The target is a Stress responsive A/B Barrel Domain protein from Pseudomonadota, possibly one domain of a longer chain: MIEHCVFIRFQDDVVPEKCLQLVQAFEDLQGQMDGLVSISAGHNTPFEAKSHGFEYGFIARFTSNKALLAYQADPRHQVLGAALVAHAQGGLDGIFVFDLAHS
The binder is a nanobody of 121 residues, and its starting sequence reads: QVQLVESGGGLVQAGGSLRLSCAASGYTSGIQMMGWFRQAPGKEREGVAAMYFKNGLELYADSVKGRFTISRDKGKNTVYLQMDSLKPEDTATYYCAAFLNSKSVKDKIQWGQGTQVTVSS

Folding the sequences together gives this model.
């Protein structure tokens, strides 16, 4: 199992409603790909104030590395990912990715 | 099935404008999103712009944000890409895509045949 964690530091001019819409659009990939178990999108609950500006994101669960690679190559993911980069502060620098492998 | 027909490509000088259109026909009720991809020779196909039909969310690649505008004709499943301030690096074959949320089409993406855009310096 792989938890694909993607968190975004959006540009200051992107309003909270749009930030949430951009990450929630990834939830529509659920049920569309083999080996994609679930996607959950949302915002940080800033109780510890340790997010470093990464206030929005999603977690996608995959059965394997092969499933994650197929997801990354999917044309729907490509347009959604391009939109995250276009709205992220500093482009790719505003996108944090952590792939947690577990059993 | 859904059929997609692109139009509006051509040759234009840098700084110029073009408007692409894509008309969807057939079983269009299952379309969740429509958008534009492009592929230059020797490069991978890349997403350019898309629109979600349910809420009107507009998606743009960074390379075209502020220069390109996607829009939809209400009552028809036709999307447009207004391309302004064109650059030679925008030269590519542009493809329309429709993304369907239907079990009978199962993860199927319908592609247009493509339209050539050439931007000369």
């Amino acid at each position: 199992m792989i938890e694909h964690c993607v968190f975004i530091r959006f540009q200051d001019d992107v309003v909270p409603e749009k930030c949430l819409q951009l990450v929630q659009a990834f939830e529509d990939l659920q049920g569309q790909m083999d080996g994609l178990v679930s996607i959950s999108a949302g915002h940080n609950t800033p109780f510890e104030a340790k997010s470093h500006g990464f206030e929005y994101g999603f977690i996608a669960r995959f059965t394997s590395n092969k499933a994650l690679l197929a997801y990354q190559a999917d044309p729907r993911h490509q347009v959604l990912g391009a939109a995250l980069v276009a709205h992220a502060q500093g482009g790719l620098d505003g996108i944090f990715v952590f792939d947690l492998a577990h059993s | 099935q859904v059929q997609l027909v692109e139009s509006g490509g051509g040759l234009v000088q840098a700084g110029g404008s073009l408007r692409l259109s894509c008309a969807a026909s057939g079983y269009t009720s299952g379309i969740q999103m429509m958008g534009w991809f492009r592929q230059a020779p020797g490069k991978e196909r890349e997403g350019v712009a898309a629109m979600y039909f349910k809420n009107g969310l507009e998606l743009y690649a960074d390379s075209v944000k502020g220069r390109f505008t996607i829009s939809r004709d209400k009552g028809k499943n036709t999307v447009y890409l207004q391309m302004d301030s064109l650059k030679p690096e925008d030269t590519a074959t542009y493809y329309c895509a429709a993304f369907l949320n239907s079990k009978s089409v199962k993860d199927k993406i319908q592609w247009g045949q493509g339209t050539q855009v050439t931007v000369s310096s």

Residues are numbered sequentially along each chain as shown, not by an antibody scheme. The site on the target is formed mainly by two helices. One contributes Lys18, Gln21, Leu22, Ala25 and Asp28, the other runs from Pro75 to His87, and loop residues such as Gly31, Gln32 and Asp74 lie at the edge. The middle of the site is largely nonpolar, with Pro75, Val79, Leu80 and Ala83, while charged and polar groups surround it. In the starting complex the binder's Phe37, Phe99, Ile109 and Trp111 all pack against target Pro75. Ala50 and Leu59 lie on target Val79, and Leu57 covers target Lys18 and Gln21. Lys54 and Lys106 form salt bridges with target Asp28 and Asp34. The structures and the outcomes below are all computed, and no experiment has yet tested them.

The first mutant carries the replacement phenylalanine 99 to tryptophan, in the third binding loop (CDR3). Phe99 packs on target Pro75 and Arg76. Introducing tryptophan here lowers the binder's predicted affinity for the target, and the starting design remains the baseline. The model finds no reliable placement for this mutant, so its new contacts cannot be read. Tryptophan is also aromatic but larger, and the extra bulk may not fit.

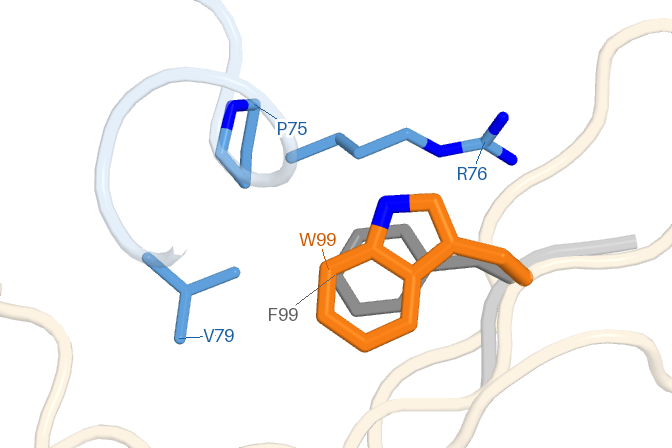
Close-up of phenylalanine 99 to tryptophan, laid onto the earlier design's pose, near target Pro75, Arg76 and Val79, with the old side chain gray, the new one orange and the target residues blue. In every panel, a dashed line is a polar contact in that particular model; the description keeps to bonds found in a majority of the models.

The next mutant combines glutamine 32 to methionine in CDR1 with leucine 100 to valine and lysine 106 to aspartate in CDR3. Gln32 packs on target Asp28 and hydrogen-bonds to target Arg76, Leu100 makes only marginal contact with target Gln32 and Arg76, and Lys106 pairs with target Asp34. With these three replacements, the binder likely ranks below the baseline, which is kept. The modelled pose is too uncertain to show new contacts. One plausible cause is that aspartate 106 sets a negative charge near target Asp34, although the trial does not separate the three changes.

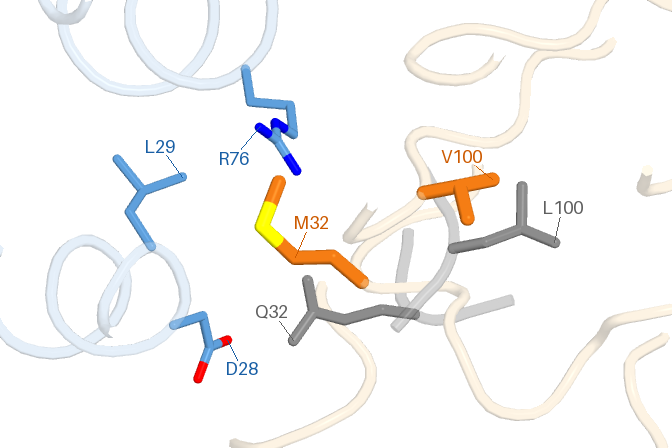
Close-up of glutamine 32 to methionine and leucine 100 to valine, with target Asp28, Leu29 and Arg76.

Glutamine 32 to methionine is then made alone, starting from the same contacts with target Asp28 and Arg76. The binder's predicted grip on the target is thereby tightened, and the mutant becomes the baseline. Met32 still packs on target Asp28 but gives up the hydrogen bond to Arg76. The whole pose shifts: Asn55 gains hydrogen bonds to target Gln21 through both its backbone and its side chain, and Leu57 reaches target Leu22. Against this, Phe37 leaves Pro75, Tyr52 leaves Ala25, and the salt bridge from Lys54 to Asp28 is lost. The gain probably comes from the new arrangement as a whole rather than from Met32's own contacts.

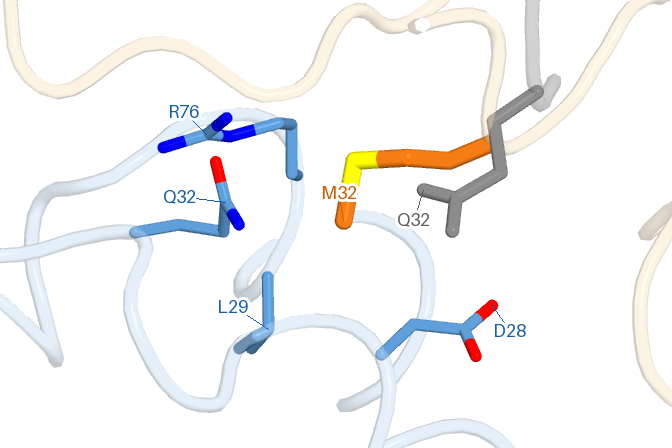
Close-up of glutamine 32 to methionine, with target Asp28, Leu29, Gln32 and Arg76.

Also in CDR1, glycine 30 is replaced by serine. Gly30 has no steady contact with the target. Note that glycine 30 to serine is expected to weaken the complex severely, so the baseline is unchanged. No dependable pose emerges for the mutant. Since Gly30 touches nothing on the target, the contacts do not explain the size of the loss.

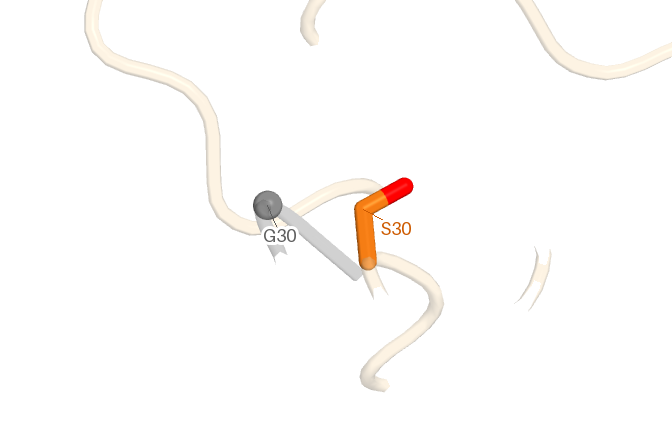
Close-up of glycine 30 to serine, with no target residue near enough to be drawn.

Three replacements follow together: asparagine 55 to serine in CDR2, and serine 102 to aspartate and lysine 108 to histidine in CDR3. Asn55 packs on target Gln21 and holds it with the two hydrogen bonds just described. The backbone of Ser102 bonds to target Gln32 and Arg76. Lys108 forms a salt bridge with target Asp74, though its positive charge also lies close to that of Arg76. The predicted binding affinity following these changes turns out much lower, and the baseline stands. The mutant's contacts cannot be read with confidence. Weakening the pairing with Asp74 may contribute, but no single replacement can be blamed.

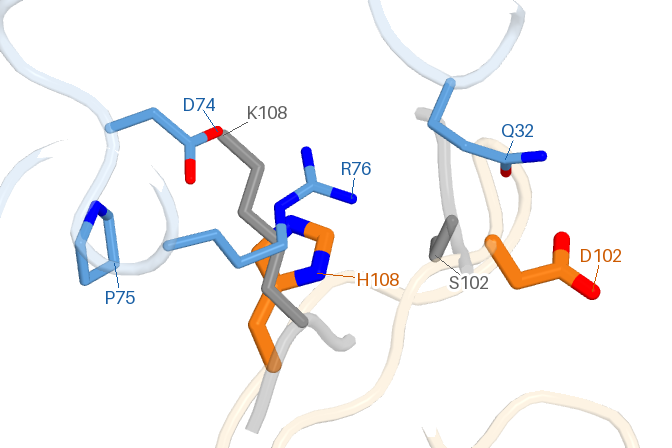
Close-up of lysine 108 to histidine and serine 102 to aspartate, with target Gln32, Asp74, Pro75 and Arg76.

Another mutant changes only serine 102 to asparagine, at the position whose backbone bonds to target Gln32 and Arg76. Introducing asparagine into the binder greatly lowers its predicted affinity for the target, and the replacement is dropped. The model offers no trustworthy view of the new side chain. Asparagine is polar, as serine is, but larger, so crowding is a reasonable inference.

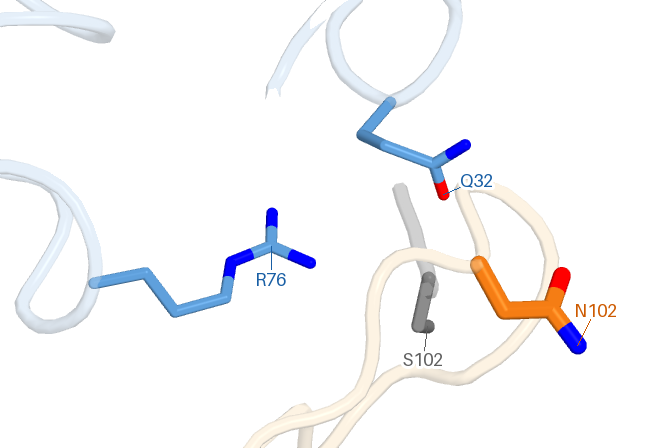
Close-up of serine 102 to asparagine, laid onto the earlier design's pose, with target Gln32 and Arg76.

The earlier triple mutant returns with one difference: asparagine 55 to serine and serine 102 to aspartate now accompany lysine 108 to methionine. The old contacts are the same, with Asn55 on target Gln21, Ser102 on Gln32 and Arg76, and Lys108 paired with Asp74 beside Arg76. With this set, the binder likely ranks far below the baseline, which stays in place. Again the placement is unreliable. Methionine has no charge with which to pair with Asp74, which may add to the loss, but the three effects remain entangled.

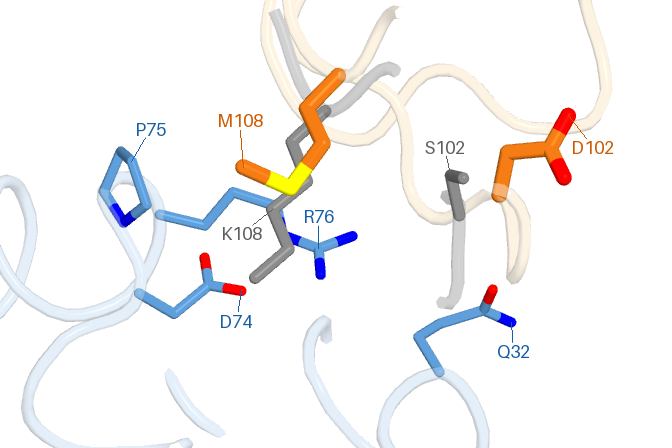
Close-up of lysine 108 to methionine and serine 102 to aspartate, with target Gln32, Asp74, Pro75 and Arg76.

In CDR2, glycine 56 is replaced by aspartate. Gly56 only grazes target Gln21. The binder's grip on the target is thereby greatly loosened, according to the prediction, and the baseline does not change. The mutant's pose is poorly defined, and so slight an original contact does not account for so large a loss.

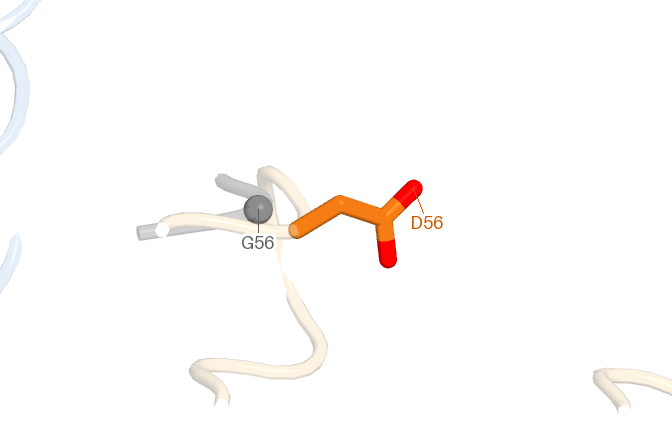
Close-up of glycine 56 to aspartate, laid onto the earlier design's pose, with no target residue near enough to be drawn.

Nearby, tyrosine 52 is replaced by valine. In the baseline Tyr52 packs on target Leu80. Note that tyrosine 52 to valine is expected to strengthen the complex with the target by a large margin, and this mutant becomes the baseline. Val52 now packs on target Ala25. Met32 and Met33 both gain packing on target Arg76, and Met33 also reaches Val79. The likely reason is size: a smaller, nonpolar side chain suits Ala25 and may let the neighboring methionines settle closer.

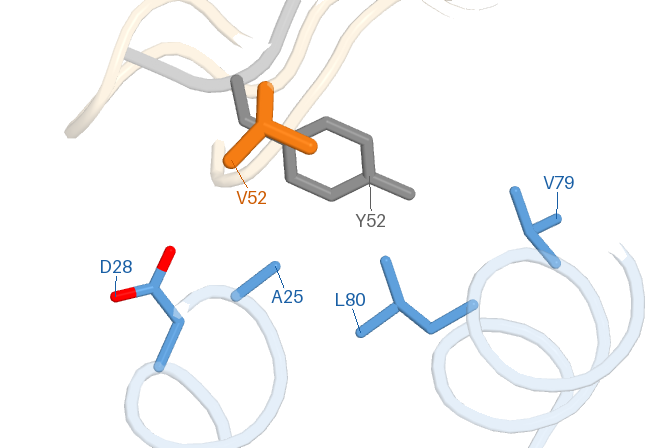
Close-up of tyrosine 52 to valine, with target Ala25, Asp28, Val79 and Leu80.

Methionine 33 to tryptophan is tried next. Met33 now packs on target Arg76, Val79 and Leu80. The predicted binding affinity following this replacement turns out much lower, so methionine is kept. The model cannot place the mutant securely. Tryptophan is bulkier than methionine, and probably too large for the space over Val79 and Leu80.

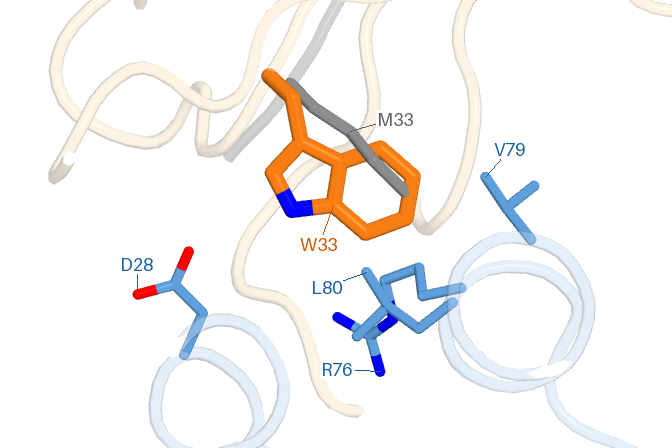
Close-up of methionine 33 to tryptophan, with target Asp28, Arg76, Val79 and Leu80.

In CDR3, asparagine 101, which packs on target Gln32, is replaced by aspartate. Introducing aspartate into the binder keeps its predicted affinity for the target about the same, and the baseline is retained without it. Asp101 touches target Gln32 and Arg76 only lightly, and Met32 loses its packing on Arg76. These changes are small, which fits the flat result.

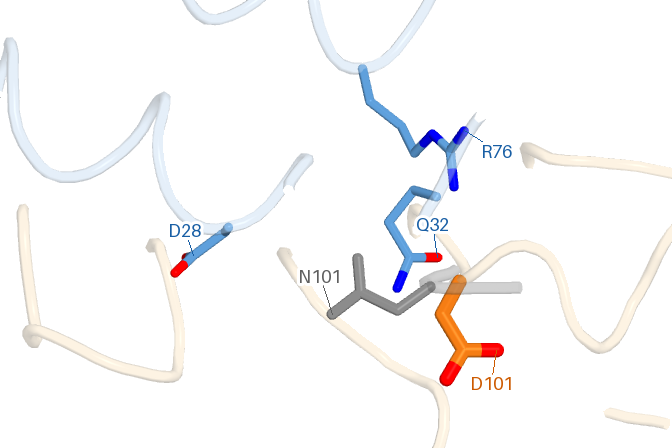
Close-up of asparagine 101 to aspartate, with target Asp28, Gln32 and Arg76.

The same replacement, asparagine 101 to aspartate, is then joined by methionine 34 to valine and leucine 100 to valine. Met34 has no steady contact with the target, the backbone of Leu100 bonds to target Arg76, and Asn101 packs on Gln32. With all three, the binder likely ranks above the baseline, and the three are carried forward together. Val100 keeps the backbone bond to Arg76, and Asp101 again makes only light contact. Ser102 now packs on target Gln32, and its side chain bonds to that residue's backbone. Met32 also moves onto Gln32, leaving Leu29 and Arg76, while Lys103 loses its packing there. The firmer hold on Gln32 is a plausible cause. As aspartate 101 alone changes little, the gain seems to need at least one of the two valines.

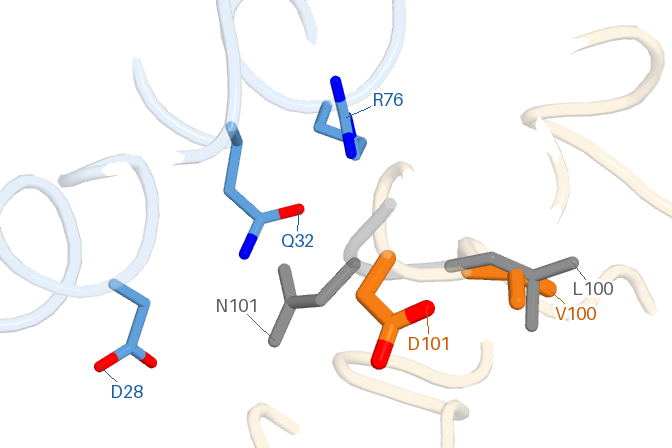
Close-up of asparagine 101 to aspartate and leucine 100 to valine, with target Asp28, Gln32 and Arg76.

A run of CDR2 is altered next by leucine 57 to lysine, glutamate 58 to aspartate and leucine 59 to tyrosine. Leu57 packs on target Lys18, Gln21 and Leu22, the backbone of Glu58 bonds to Lys18, and Leu59 packs on Ala83. The binder's predicted grip on the target is thereby greatly loosened, and none of the three is kept. New contacts cannot be assigned. Lysine 57 would bring a positive charge toward target Lys18, a likely source of repulsion, though the trial does not isolate it.

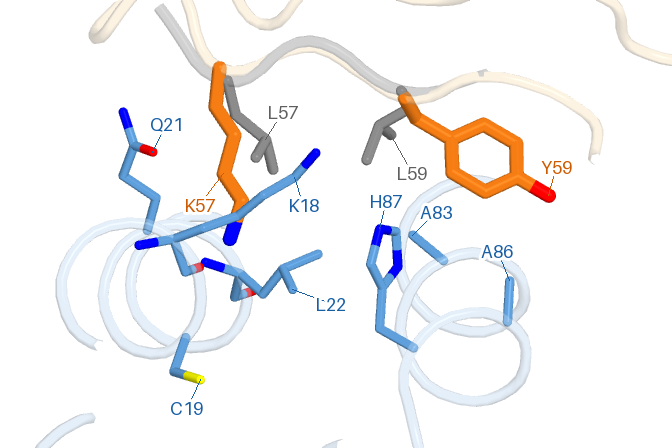
Close-up of leucine 57 to lysine and leucine 59 to tyrosine, laid onto the earlier design's pose, with target Lys18, Cys19, Gln21, Leu22, Ala83, Ala86 and His87.

Glycine 56 to aspartate reappears, now with valine 105 to threonine and lysine 108 to proline. Gly56 grazes target Gln21, Val105 has no steady contact, and Lys108 pairs with target Asp74 while packing on Pro75 and Arg76. Note that this trio is expected to strengthen the complex with the target, and the mutant becomes the baseline. Pro108 barely meets Arg76, and neither Asp56 nor Thr105 holds a steady contact. The pose shifts so that Phe37 packs on target Pro75 and Val79, and Ala50 on Val79. In exchange, Met32 leaves Asp28, Met33 leaves Leu80 and Asn55 loses its backbone bond to Gln21. The added nonpolar packing may outweigh the lost salt bridge. Aspartate 56 does badly alone on an earlier baseline, so its share here is unknown.

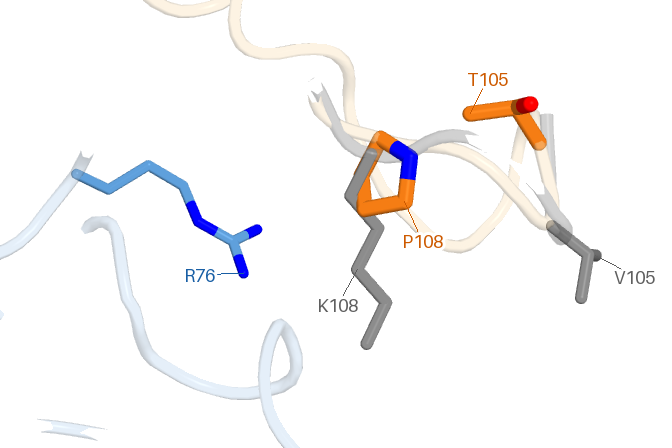
Close-up of lysine 108 to proline and valine 105 to threonine, with the old binder laid onto the new pose and target Arg76 shown.

Three larger or more polar side chains come in together: asparagine 55 to tyrosine, phenylalanine 99 to tyrosine and isoleucine 109 to phenylalanine. Asn55 now scarcely meets target Gln21, while Phe99 and Ile109 both pack on Pro75 and Arg76. The predicted binding affinity following these replacements turns out much lower, and the baseline holds. The mutant has no well-defined pose. Tyrosine 99 adds a polar hydroxyl where a nonpolar ring packs on Pro75, which may hurt, but the three are not separated.

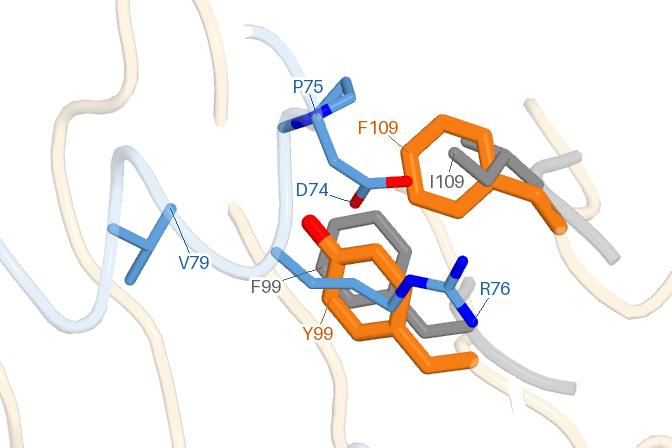
Close-up of phenylalanine 99 to tyrosine and isoleucine 109 to phenylalanine, with target Asp74, Pro75, Arg76 and Val79.

Leucine 59 is next replaced by valine. Leu59 packs on target Leu80 and Ala83. Introducing valine into the binder lowers its predicted affinity for the target, and leucine remains. Val59 keeps Ala83 but loses Leu80. Met33 gains packing on Leu80, and the backbone of Glu58 gains a bond to Lys18, yet these do not make up the difference. The shorter side chain probably covers too little of the nonpolar surface.

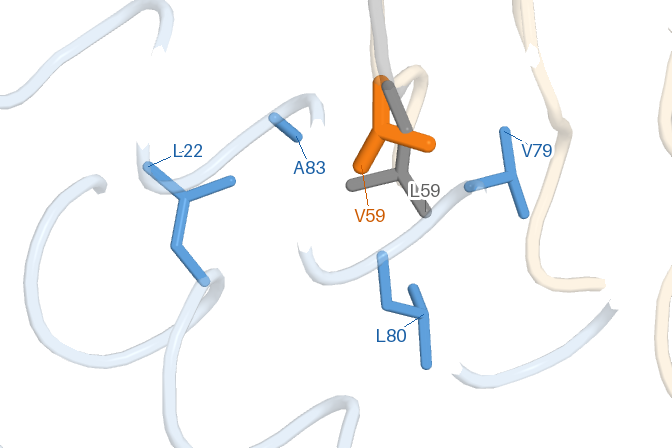
Close-up of leucine 59 to valine, with target Leu22, Val79, Leu80 and Ala83.

Serine 102 is now replaced by proline. In this baseline the serine side chain bonds to the backbone of target Gly31 and to the side chain of Gln32, its backbone also bonds to Gln32, and the residue packs there as well. With proline 102, the binder likely ranks far below the baseline, which is kept. Pro102 still packs on Gln32, but all of those hydrogen bonds are gone, as is the one from Asp101 to Gln32. Lys65 gains only packing on His87. Proline has no hydroxyl to replace that of serine, which probably explains much of the loss.

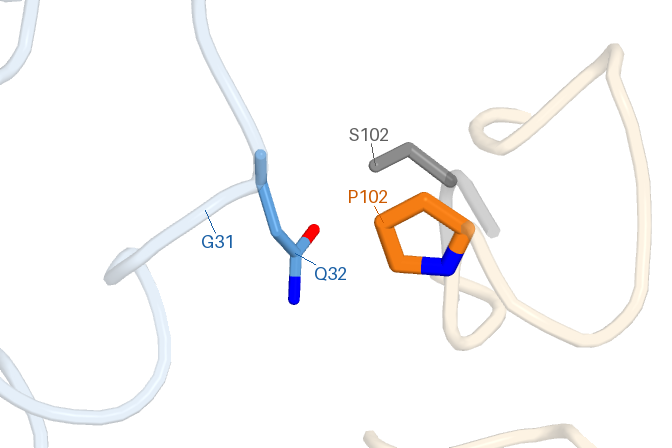
Close-up of serine 102 to proline, with target Gly31 and Gln32.

A further mutant joins methionine 33 to isoleucine, alanine 50 to aspartate and serine 102 to glycine. Met33 packs on target Arg76 and Val79, Ala50 packs on Val79, and Ser102 makes the bonds to Gly31 and Gln32 described above. The binder's predicted grip on the target is thereby greatly loosened, and the baseline is unchanged. The new contacts cannot be determined. Aspartate 50 would set a charge against nonpolar Val79, a likely penalty, though the blame may be shared.

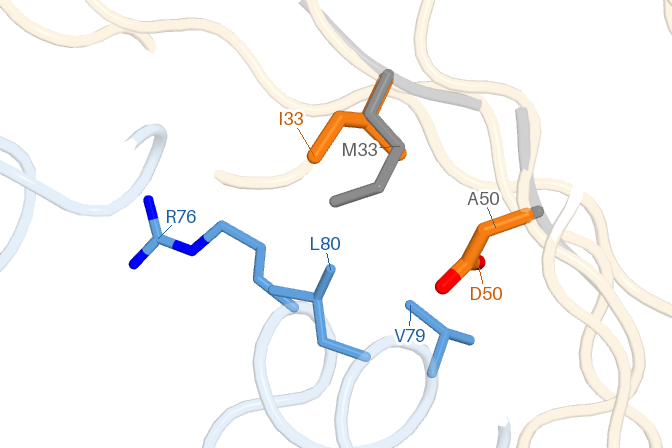
Close-up of methionine 33 to isoleucine and alanine 50 to aspartate, laid onto the earlier design's pose, with target Arg76, Val79 and Leu80.

Alanine 50, which packs on target Val79, is also replaced by leucine alone. Note that alanine 50 to leucine is expected to weaken the complex with the target severely, and alanine is retained. Leu50 packs on both Val79 and Leu80, and Met33 gains Asp28, but Ser102 loses its side-chain bond to Gln32 and Ile109 its packing on Arg76. The larger side chain probably disturbs the fit around it, at a cost beyond the contact it gains.

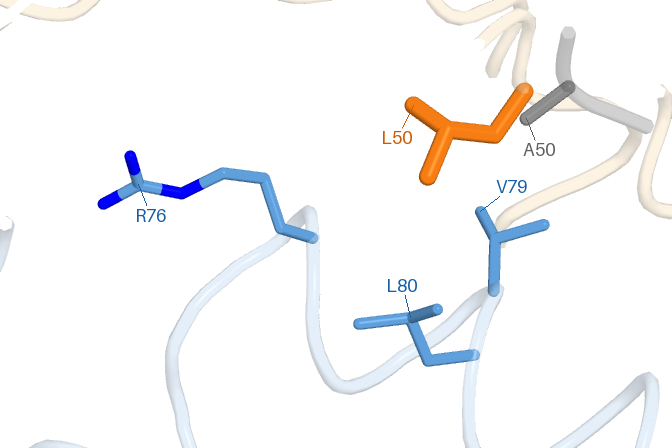
Close-up of alanine 50 to leucine, with target Arg76, Val79 and Leu80.

The best design overall is therefore the baseline that carries methionine 32, valine 34, valine 52, aspartate 56, valine 100, aspartate 101, threonine 105 and proline 108. It is predicted to bind far better than the starting design, and its sequence is: QVQLVESGGGLVQAGGSLRLSCAASGYTSGIMMVGWFRQAPGKEREGVAAMVFKNDLELYADSVKGRFTISRDKGKNTVYLQMDSLKPEDTATYYCAAFVDSKSTKDPIQWGQGTQVTVSS

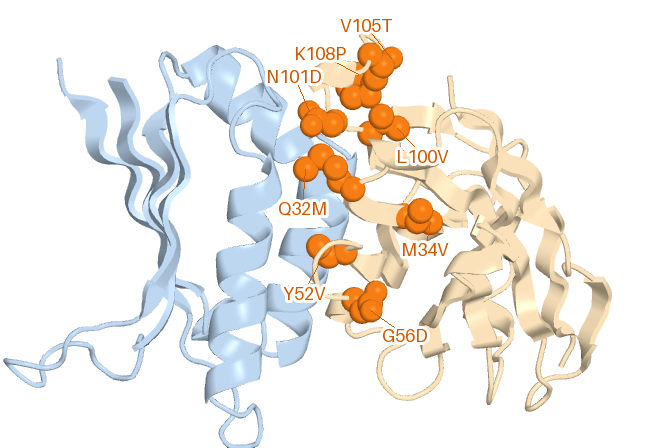
The whole final complex, with the target pale blue, the binder pale orange and the side chains that differ from the start shown as orange spheres.

Taken together, the predictions favor a binder that lays a closely fitted nonpolar surface over target Pro75, Val79, Leu80 and Ala83 and secures it with polar contacts at the edge. Phe37, Phe99, Ile109 and Trp111 cover Pro75. At position 99 phenylalanine is preferred to tryptophan, and probably to tyrosine, which is tried only in company. Position 50, against Val79, calls for a small side chain: leucine is strongly disfavored, and aspartate fails as part of a group. Position 33 suits a flexible, nonpolar methionine and not tryptophan, while position 59 needs the full length of leucine to reach both Leu80 and Ala83. Valine at position 52 and methionine at position 32 are each favored on their own evidence.

At the edge, Ser102 is the clearest polar requirement. Asparagine and proline each fail there alone, and aspartate and glycine fail in combinations, so a small side chain with a hydroxyl seems best. Lys54 supplies a positive charge to target Asp28, and Leu57 covers Lys18 and Gln21, where a lysine is probably unwelcome. The salt bridge from position 108 to Asp74 appears dispensable, at least alongside aspartate 56 and threonine 105.

What to avoid, then, is excess bulk over Val79, charge against the nonpolar center, and any change at Ser102. Glycine 30 is also best left alone, for reasons the contacts do not reveal. The benefits of valine 34, valine 100, aspartate 56, threonine 105 and proline 108 are known only from groups, and each would need testing alone before it could be taken as a rule.